The target is a DUF5615 domain-containing protein from Chloroflexota.

Target sequence: MKEEDNKTPPKLLLDEHIWLYLAKLLREQGFDVTHVNEVDLVATPDNKIMEYAISKKMAVVTFNIKDYIPLAIQYVEDGKEHYGVVVSKELSRGELQKRVIKLLKNVTAEELMNSVRYL

Starting nanobody, numbered sequentially: QVQLVESGGGLVQAGGSLRLSCAASGSVSSIVIMGWYRQAPGKERELVAAILLADGTTYYADSVKGRFTISRDNAKNTVYLQMNSLKPEDTAVYYCAAQASNRKSLYWGQGTQVTVSS

A model of the two together, with the target as the first chain:
């Protein structure tokens, strides 16, 4: 019997610049992934997207490193919890899919809480 | 689990330069962001600059853009803040801070005083 492995994959909220179809593709594989377009958050300020993600216990996945780094740091400084921020430069659709799947398979929701990760 | 040690503060004339250093030790592999805050007398602490350790992406407050540069020496687990064209309003205690992936709060150094005289 291998060691107990009861880790839960993170829930993801993909920001508006990420390939929309990726969310549907990952849900078909059993992951909990939502795109901001699917919940009417396109053109919504980053702090409101962060609030929504927190309300649903989701990590935000974004190409907008500049705006999300200070936001995530402010949450930690204020003693507020968040469920993770995953940042990346823009990637091809294939490379993006590969890295997001790797994240979902190798990082738990618990490990991603209150952290910033590079995709 | 992470210790941050700052150095490089001091007194400098307006227009001058200083370089701050922050050496990290302990569980350094868990650190995802390092940065510098400052707090002037009577003011709230503000984020000055930050660097994402994975790829070196940087952030700067508007008040320091073009004058301050944050950088990292991977071999020494150290970040630097090069401060050029210093102004009296840059006078503050400068704190190194680090965000680790498994922690709700930042790790903080004890601060180093920077004083810019006119």
């Amino acid at each position: 019997m291998k060691e107990e492995d009861n880790k839960t994959p993170p829930k993801l909220l993909l920001d508006e610049h990420i390939w929309l179809y990726l969310a549907k593709l990952l849900r078909e594989q059993g992951f909990d992934v939502t795109h901001v377009n699917e919940v009417d958050l396109v053109a919504t300020p980053d702090n409101k997207i962060m609030e929504y993600a927190i309300s649903k216990k989701m990590a935000v996945v974004t190409f907008n490193i500049k705006d999300y780094i200070p936001l995530a740091i402010q949450y930690v400084e204020d003693g507020k919890e968040h469920y993770g921020v995953v940042v990346s430069k823009e990637l091809s659709r294939g490379e993006l899919q590969k890295r997001v799947i790797k994240l979902l398979k190798n990082v738990t929701a618990e490990e991603l809480m209150n952290s910033v990760r590079y995709l | 689990q992470v210790q941050l040690v700052e150095s490089g503060g001091g007194l400098v004339q307006a227009g001058g330069s200083l370089r701050l250093s922050c050496a990290a030790s302990g569980s350094v592999s868990s650190i995802v962001i390092m940065g510098w805050y400052r707090q002037a007398p009577g003011k709230e602490r503000e984020l000055v600059a930050a660097i994402l350790l994975a790829d070196g992406t940087t952030y700067y407050a508007d008040s320091v853009k073009g004058r301050f540069t944050i950088s990292r020496d991977n071999a020494k687990n150290t970040v630097y803040l090069q401060m050029n064209s210093l102004k009296p309003e840059d006078t503050a205690v400068y704190y190194c801070a680090a965000q680790a992936s498994n922690r709700k709060s930042l790790y903080w150094g004890q601060g180093t005083q920077v004083t810019v005289s006119s």

All structures and binding effects described here were computed rather than measured.

The first trial made Tyr59Arg in the binder's CDR2, exchanging an aromatic ring for a flexible, charged side chain. The starting design had no reliable placement on the target, so the tyrosine's partners were unknown. The result was a predicted loss, and the mutant offered no trustworthy contacts to explain it.

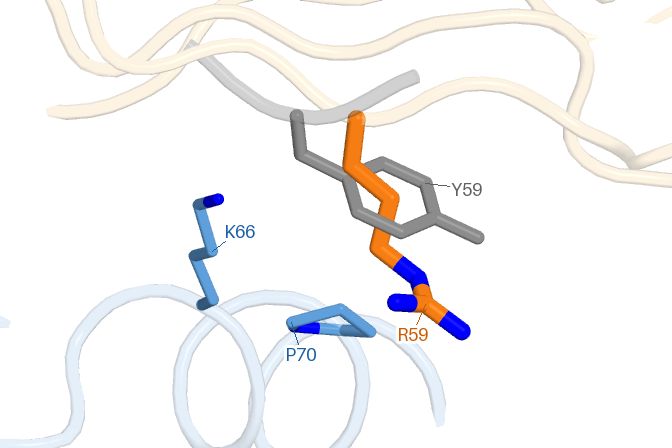
Tyr59Arg, with the old side chain in gray, the new in orange, and target Lys66 and Pro70 in blue. These views use one predicted model apiece and draw its polar contacts as dashes; the description keeps to bonds found in a majority of the models.

Leu52Phe enlarged another CDR2 residue of unknown contacts in the starting design. Predicted binding fell. The pose stayed uncertain, so the ring's effect could not be traced.

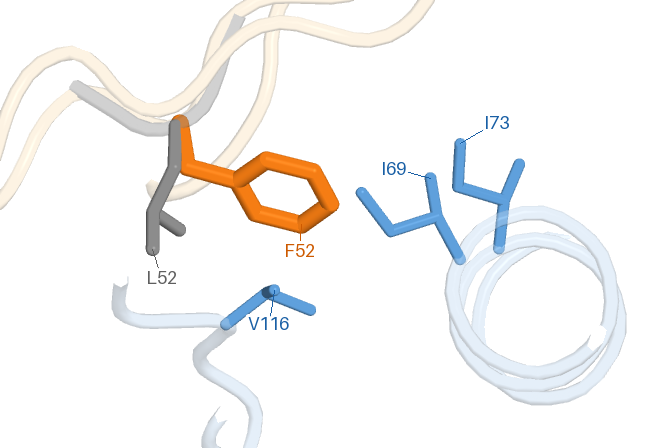
Leu52Phe with target Ile69, Ile73 and Val116, the old binder overlaid on the new pose.

Leu52Pro replaced the same leucine with a residue that restricts the backbone. This too gave a predicted loss, with no dependable interface to interpret.

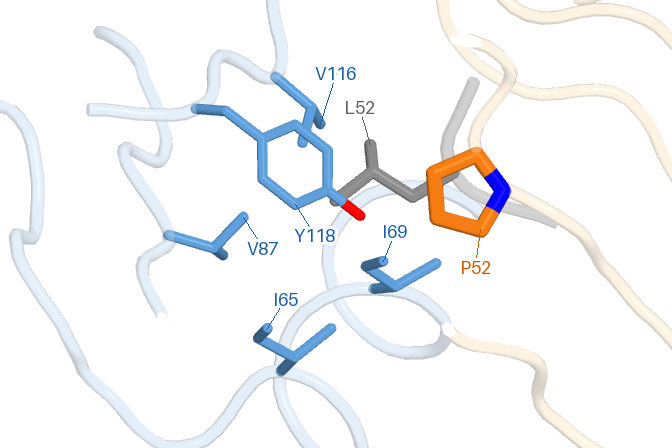
Leu52Pro with target Ile65, Ile69, Val87, Val116 and Tyr118.

In CDR3, Leu106Arg put a charge in place of a hydrophobic residue whose partners were undefined. A loss was predicted, and the binder's position remained unresolved.

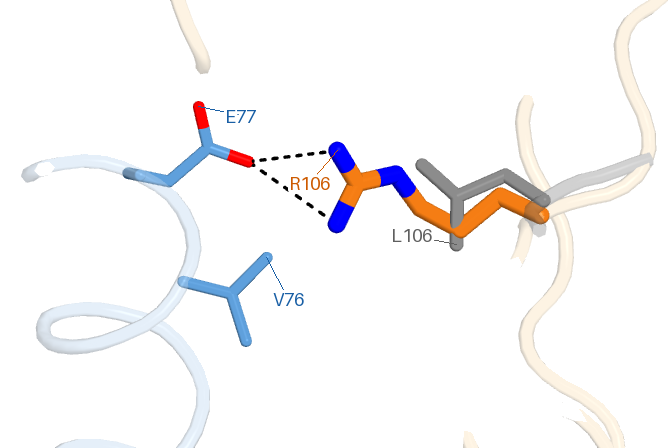
Leu106Arg, overlaid with the old binder, beside target Val76 and Glu77.

The next trial paired Val32Ala in CDR1 with Leu52Ile, trimming one side chain and shifting the branch of another, neither with known contacts. The pair brought a predicted loss that could not be assigned to either mutation or to any interaction.

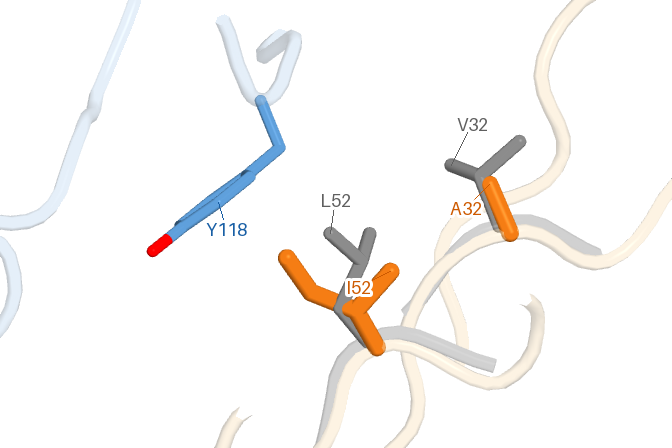
Leu52Ile and Val32Ala, overlaid with the old binder, with target Tyr118.

Leu52Ile was then combined with Leu106Tyr, again without established partners for either leucine. The outcome was another predicted loss. No credible pose emerged, and the starting sequence remained the working design.

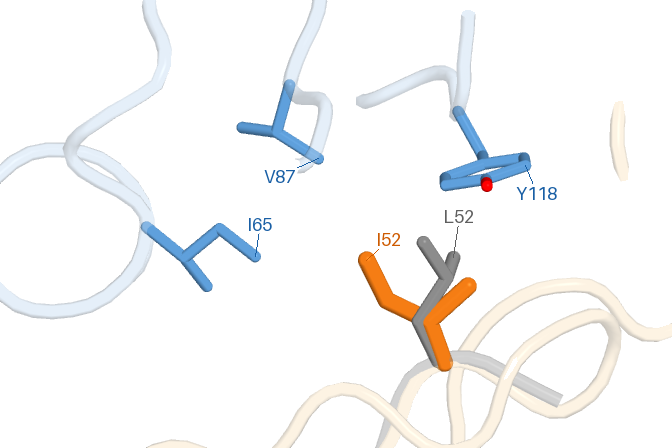
Leu52Ile, overlaid with the old binder, with target Ile65, Val87 and Tyr118.

Thr57Val swapped a hydroxyl for a methyl group at a CDR2 position of unknown contacts. It produced a predicted gain and entered the working design. The binder now had a defined pose, with Val57 resting against target Ile65 and Tyr118. Because valine and threonine are similar in shape, removing polarity beside this hydrophobic patch was the likely benefit.

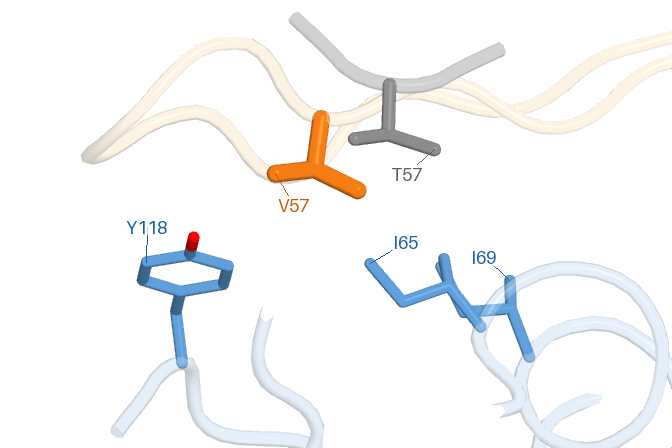
Thr57Val with target Ile65, Ile69 and Tyr118.

Leu52Tyr and Leu106Pro came together. Leu52 had lain against target Ile69 and Val116, and Leu106 against Ile73, Val76 and Glu77 on a target helix. The predicted loss was large, and the pair was dropped. The pose became uncertain again, plausibly because two packing sites were disturbed at once, though their shares could not be separated.

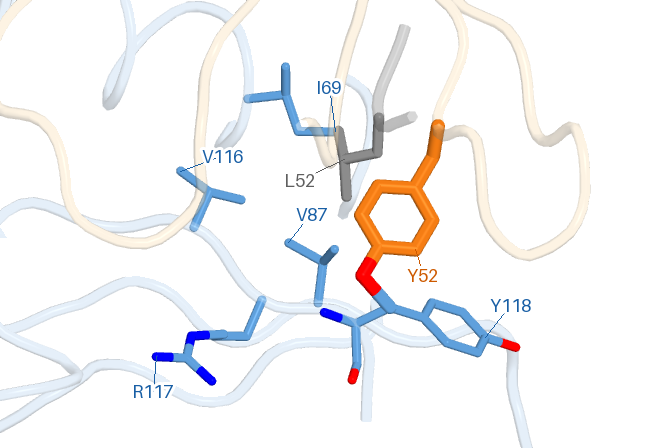
Leu52Tyr with target Ile69, Val87, Val116, Arg117 and Tyr118.

Asp55Ser altered a CDR2 residue in contact with target Tyr118. A large predicted gain followed, and the mutation was kept. Serine touched the same tyrosine, so no new partner explained the effect. A small neutral side chain may have been easier to accommodate there than a carboxylate, which is costly to shield from water.

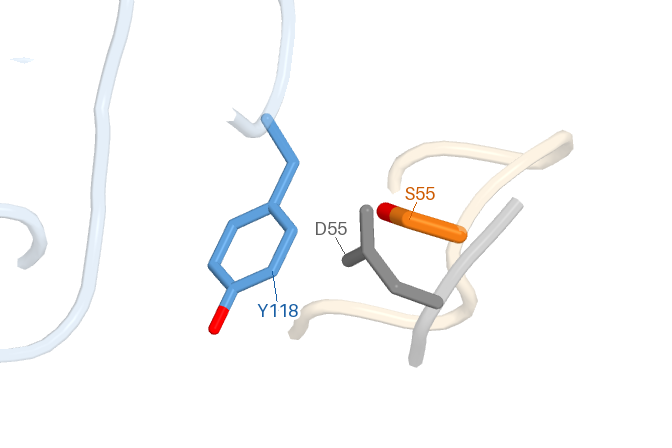
Asp55Ser with target Tyr118.

Thr58Ser and Tyr59Thr shrank two CDR2 neighbours. Thr58 had only grazed target Ile65, while Tyr59 had covered target Lys66, Ile69 and Pro70. Predicted binding was essentially unchanged, and neither mutation was retained. Ser58 still brushed Ile65, and Thr59 kept the Ile69 and Pro70 contacts while hydrogen bonding to the Lys66 backbone. Binder Leu106 also picked up packing against target Ile73. These additions may have offset removal of the ring.

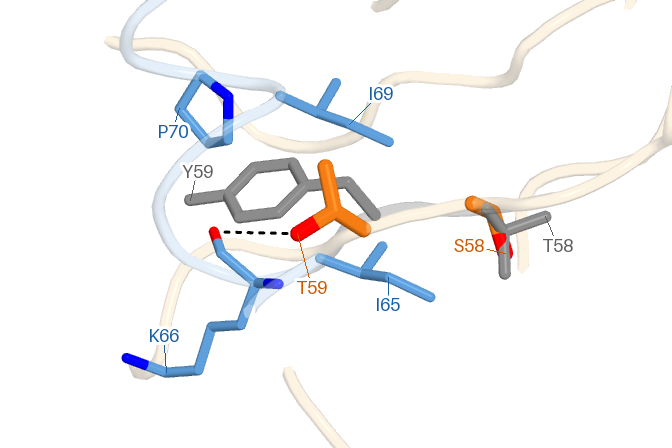
Tyr59Thr and Thr58Ser with target Ile65, Lys66, Ile69 and Pro70.

Gln99Asn shortened a CDR3 amide that had touched target Val76 and hydrogen bonded to the backbone of target Asn114. The trial gave a predicted gain and was carried forward. Asn99 preserved both interactions. Further along the loop, Ser101 formed a hydrogen bond to the backbone of target Glu111, while Asn102 bonded to target Glu110 and paired backbone to backbone with target Met113. The shorter amide probably let CDR3 settle more favorably, outweighing the lost contact between binder Trp108 and target Glu77.

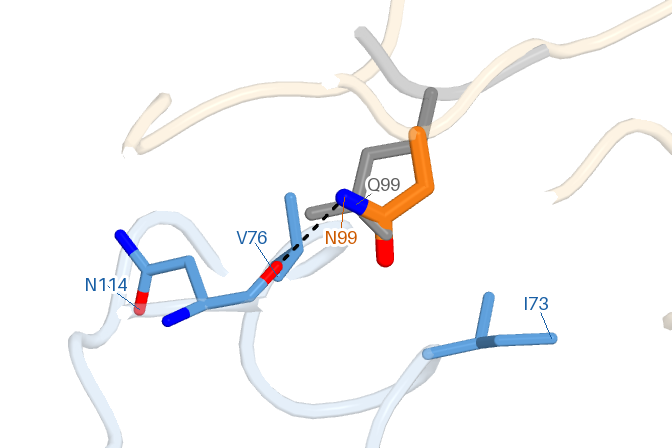
Gln99Asn with target Ile73, Val76 and Asn114.

Ala50Pro changed a CDR2 residue that had just reached target Ile73. It was discarded after a large predicted loss. Proline packed more fully against Ile73, but binder Arg45 lost its salt bridge to target Glu77, and binder Tyr59 left target Ile69. Proline's constrained backbone may have distorted the structure that positioned those residues.

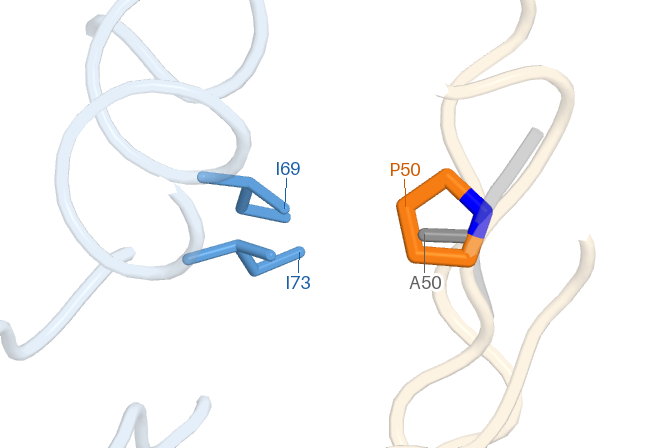
Ala50Pro with target Ile69 and Ile73.

Asn99Ile put a branched hydrocarbon where the amide had engaged target Val76 and the Asn114 backbone. The predicted loss was steep, so asparagine stayed. Isoleucine met target Ile73 and Val76 but could not supply the side-chain hydrogen bond. The bonds from binder Ser101 to target Glu111 and from binder Asn102 to target Glu110 also vanished, as did the Arg45 salt bridge. Extra hydrophobic contact apparently could not replace this polar network.

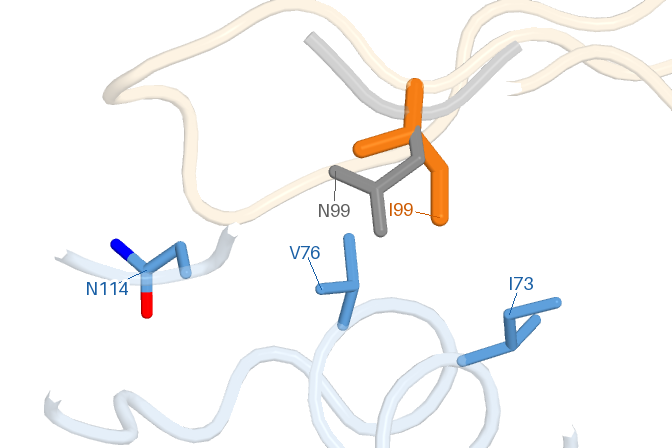
Asn99Ile with target Ile73, Val76 and Asn114.

Ala100His enlarged the next CDR3 residue, which had made only glancing contact with target Asn114. This led to a predicted loss and was not kept. Histidine found no consistent partner, and binder Ser101 and Asn102 lost their hydrogen bonds to target Glu110, Glu111 and Met113. Alanine's small size probably helped the loop hold its shape.

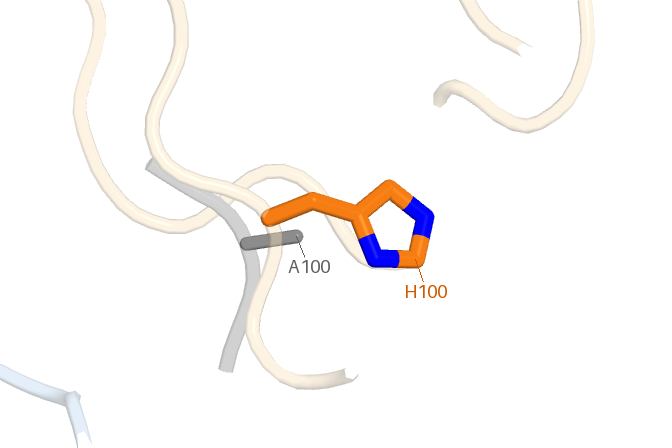
Ala100His, with no target residue near enough to be drawn.

Leu52Phe was tried again, now in a working design where the leucine sat against target Ile69 and Val116. A large loss was predicted, and leucine remained. The ring kept Val116 but traded Ile69 for target Ile73 and Ser115. Binder Ile33 and Tyr37 lost their packing against target Val116 and Glu77 respectively, and binder Asn99 lost its hydrogen bond. The site seemed to suit leucine's particular shape, with the ring shifting the wider interface.

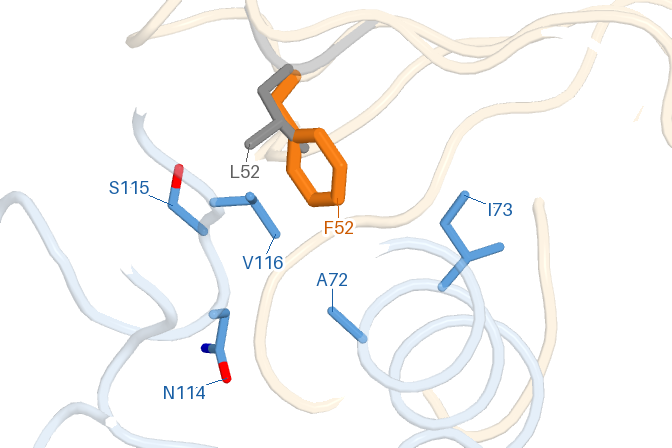
Leu52Phe, overlaid with the old binder, with target Ala72, Ile73, Asn114, Ser115 and Val116.

Ile33Val in CDR1 was paired with Ser105His in CDR3. Ile33 had pressed against target Ile73 and Val116, while Ser105 had skimmed target Val76. Together they yielded a predicted gain, and both were adopted. Val33 touched the same partners only lightly, and His105 stayed at the edge of Val76. Binder Leu52 gained contact with target Tyr118, while binder Lys104 lost a salt bridge to target Glu81. A small reseating of the binder may have helped, but neither mutation could be credited alone.

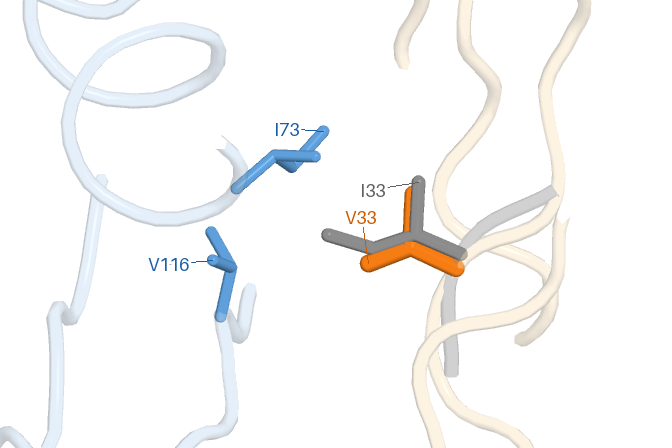
Ile33Val with target Ile73 and Val116.

The best design overall carried Ile33Val, Asp55Ser, Thr57Val, Gln99Asn and Ser105His. It had a confidently modelled interface and a large predicted gain over the start.

Final sequence: QVQLVESGGGLVQAGGSLRLSCAASGSVSSIVVMGWYRQAPGKERELVAAILLASGVTYYADSVKGRFTISRDNAKNTVYLQMNSLKPEDTAVYYCAANASNRKHLYWGQGTQVTVSS

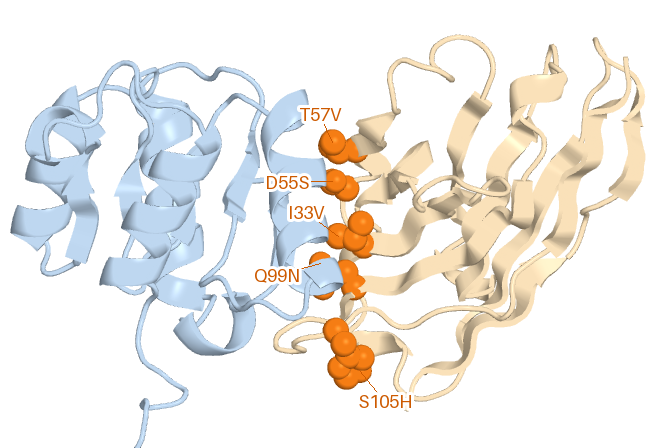
The final complex, with the target pale blue, the binder pale orange and the mutated side chains as orange spheres.

The predictions favored well-fitted hydrophobic packing across the target's helix and strands. Binder Leu52 spanned target Ile69 and Val116 through Tyr118. Along the helix, binder Leu47 met Pro70, Tyr59 met Ile69 and Pro70, and Leu106 met Ile73, Val76 and Glu77. Beside target Tyr118, the preferred binder residues were small and neutral at 55 and nonpolar at 57.

The favored polar arrangement had a short amide at binder position 99 bonding to the target's Asn114 backbone, a small residue at 100, and Ser101 and Asn102 bonding to target Glu110, Glu111 and Met113. The modelled framework also took part, with Tyr37 and Arg45 engaging target Glu77 and Asp62 pairing with target Lys66, although these positions were never varied. The predictions argued against proline at binder position 50, aromatic rings or proline at 52, isoleucine at 99 and histidine at 100. Added packing against target Ile73 was disfavored whenever it came at the expense of the surrounding hydrogen bonds or the salt bridge to Glu77.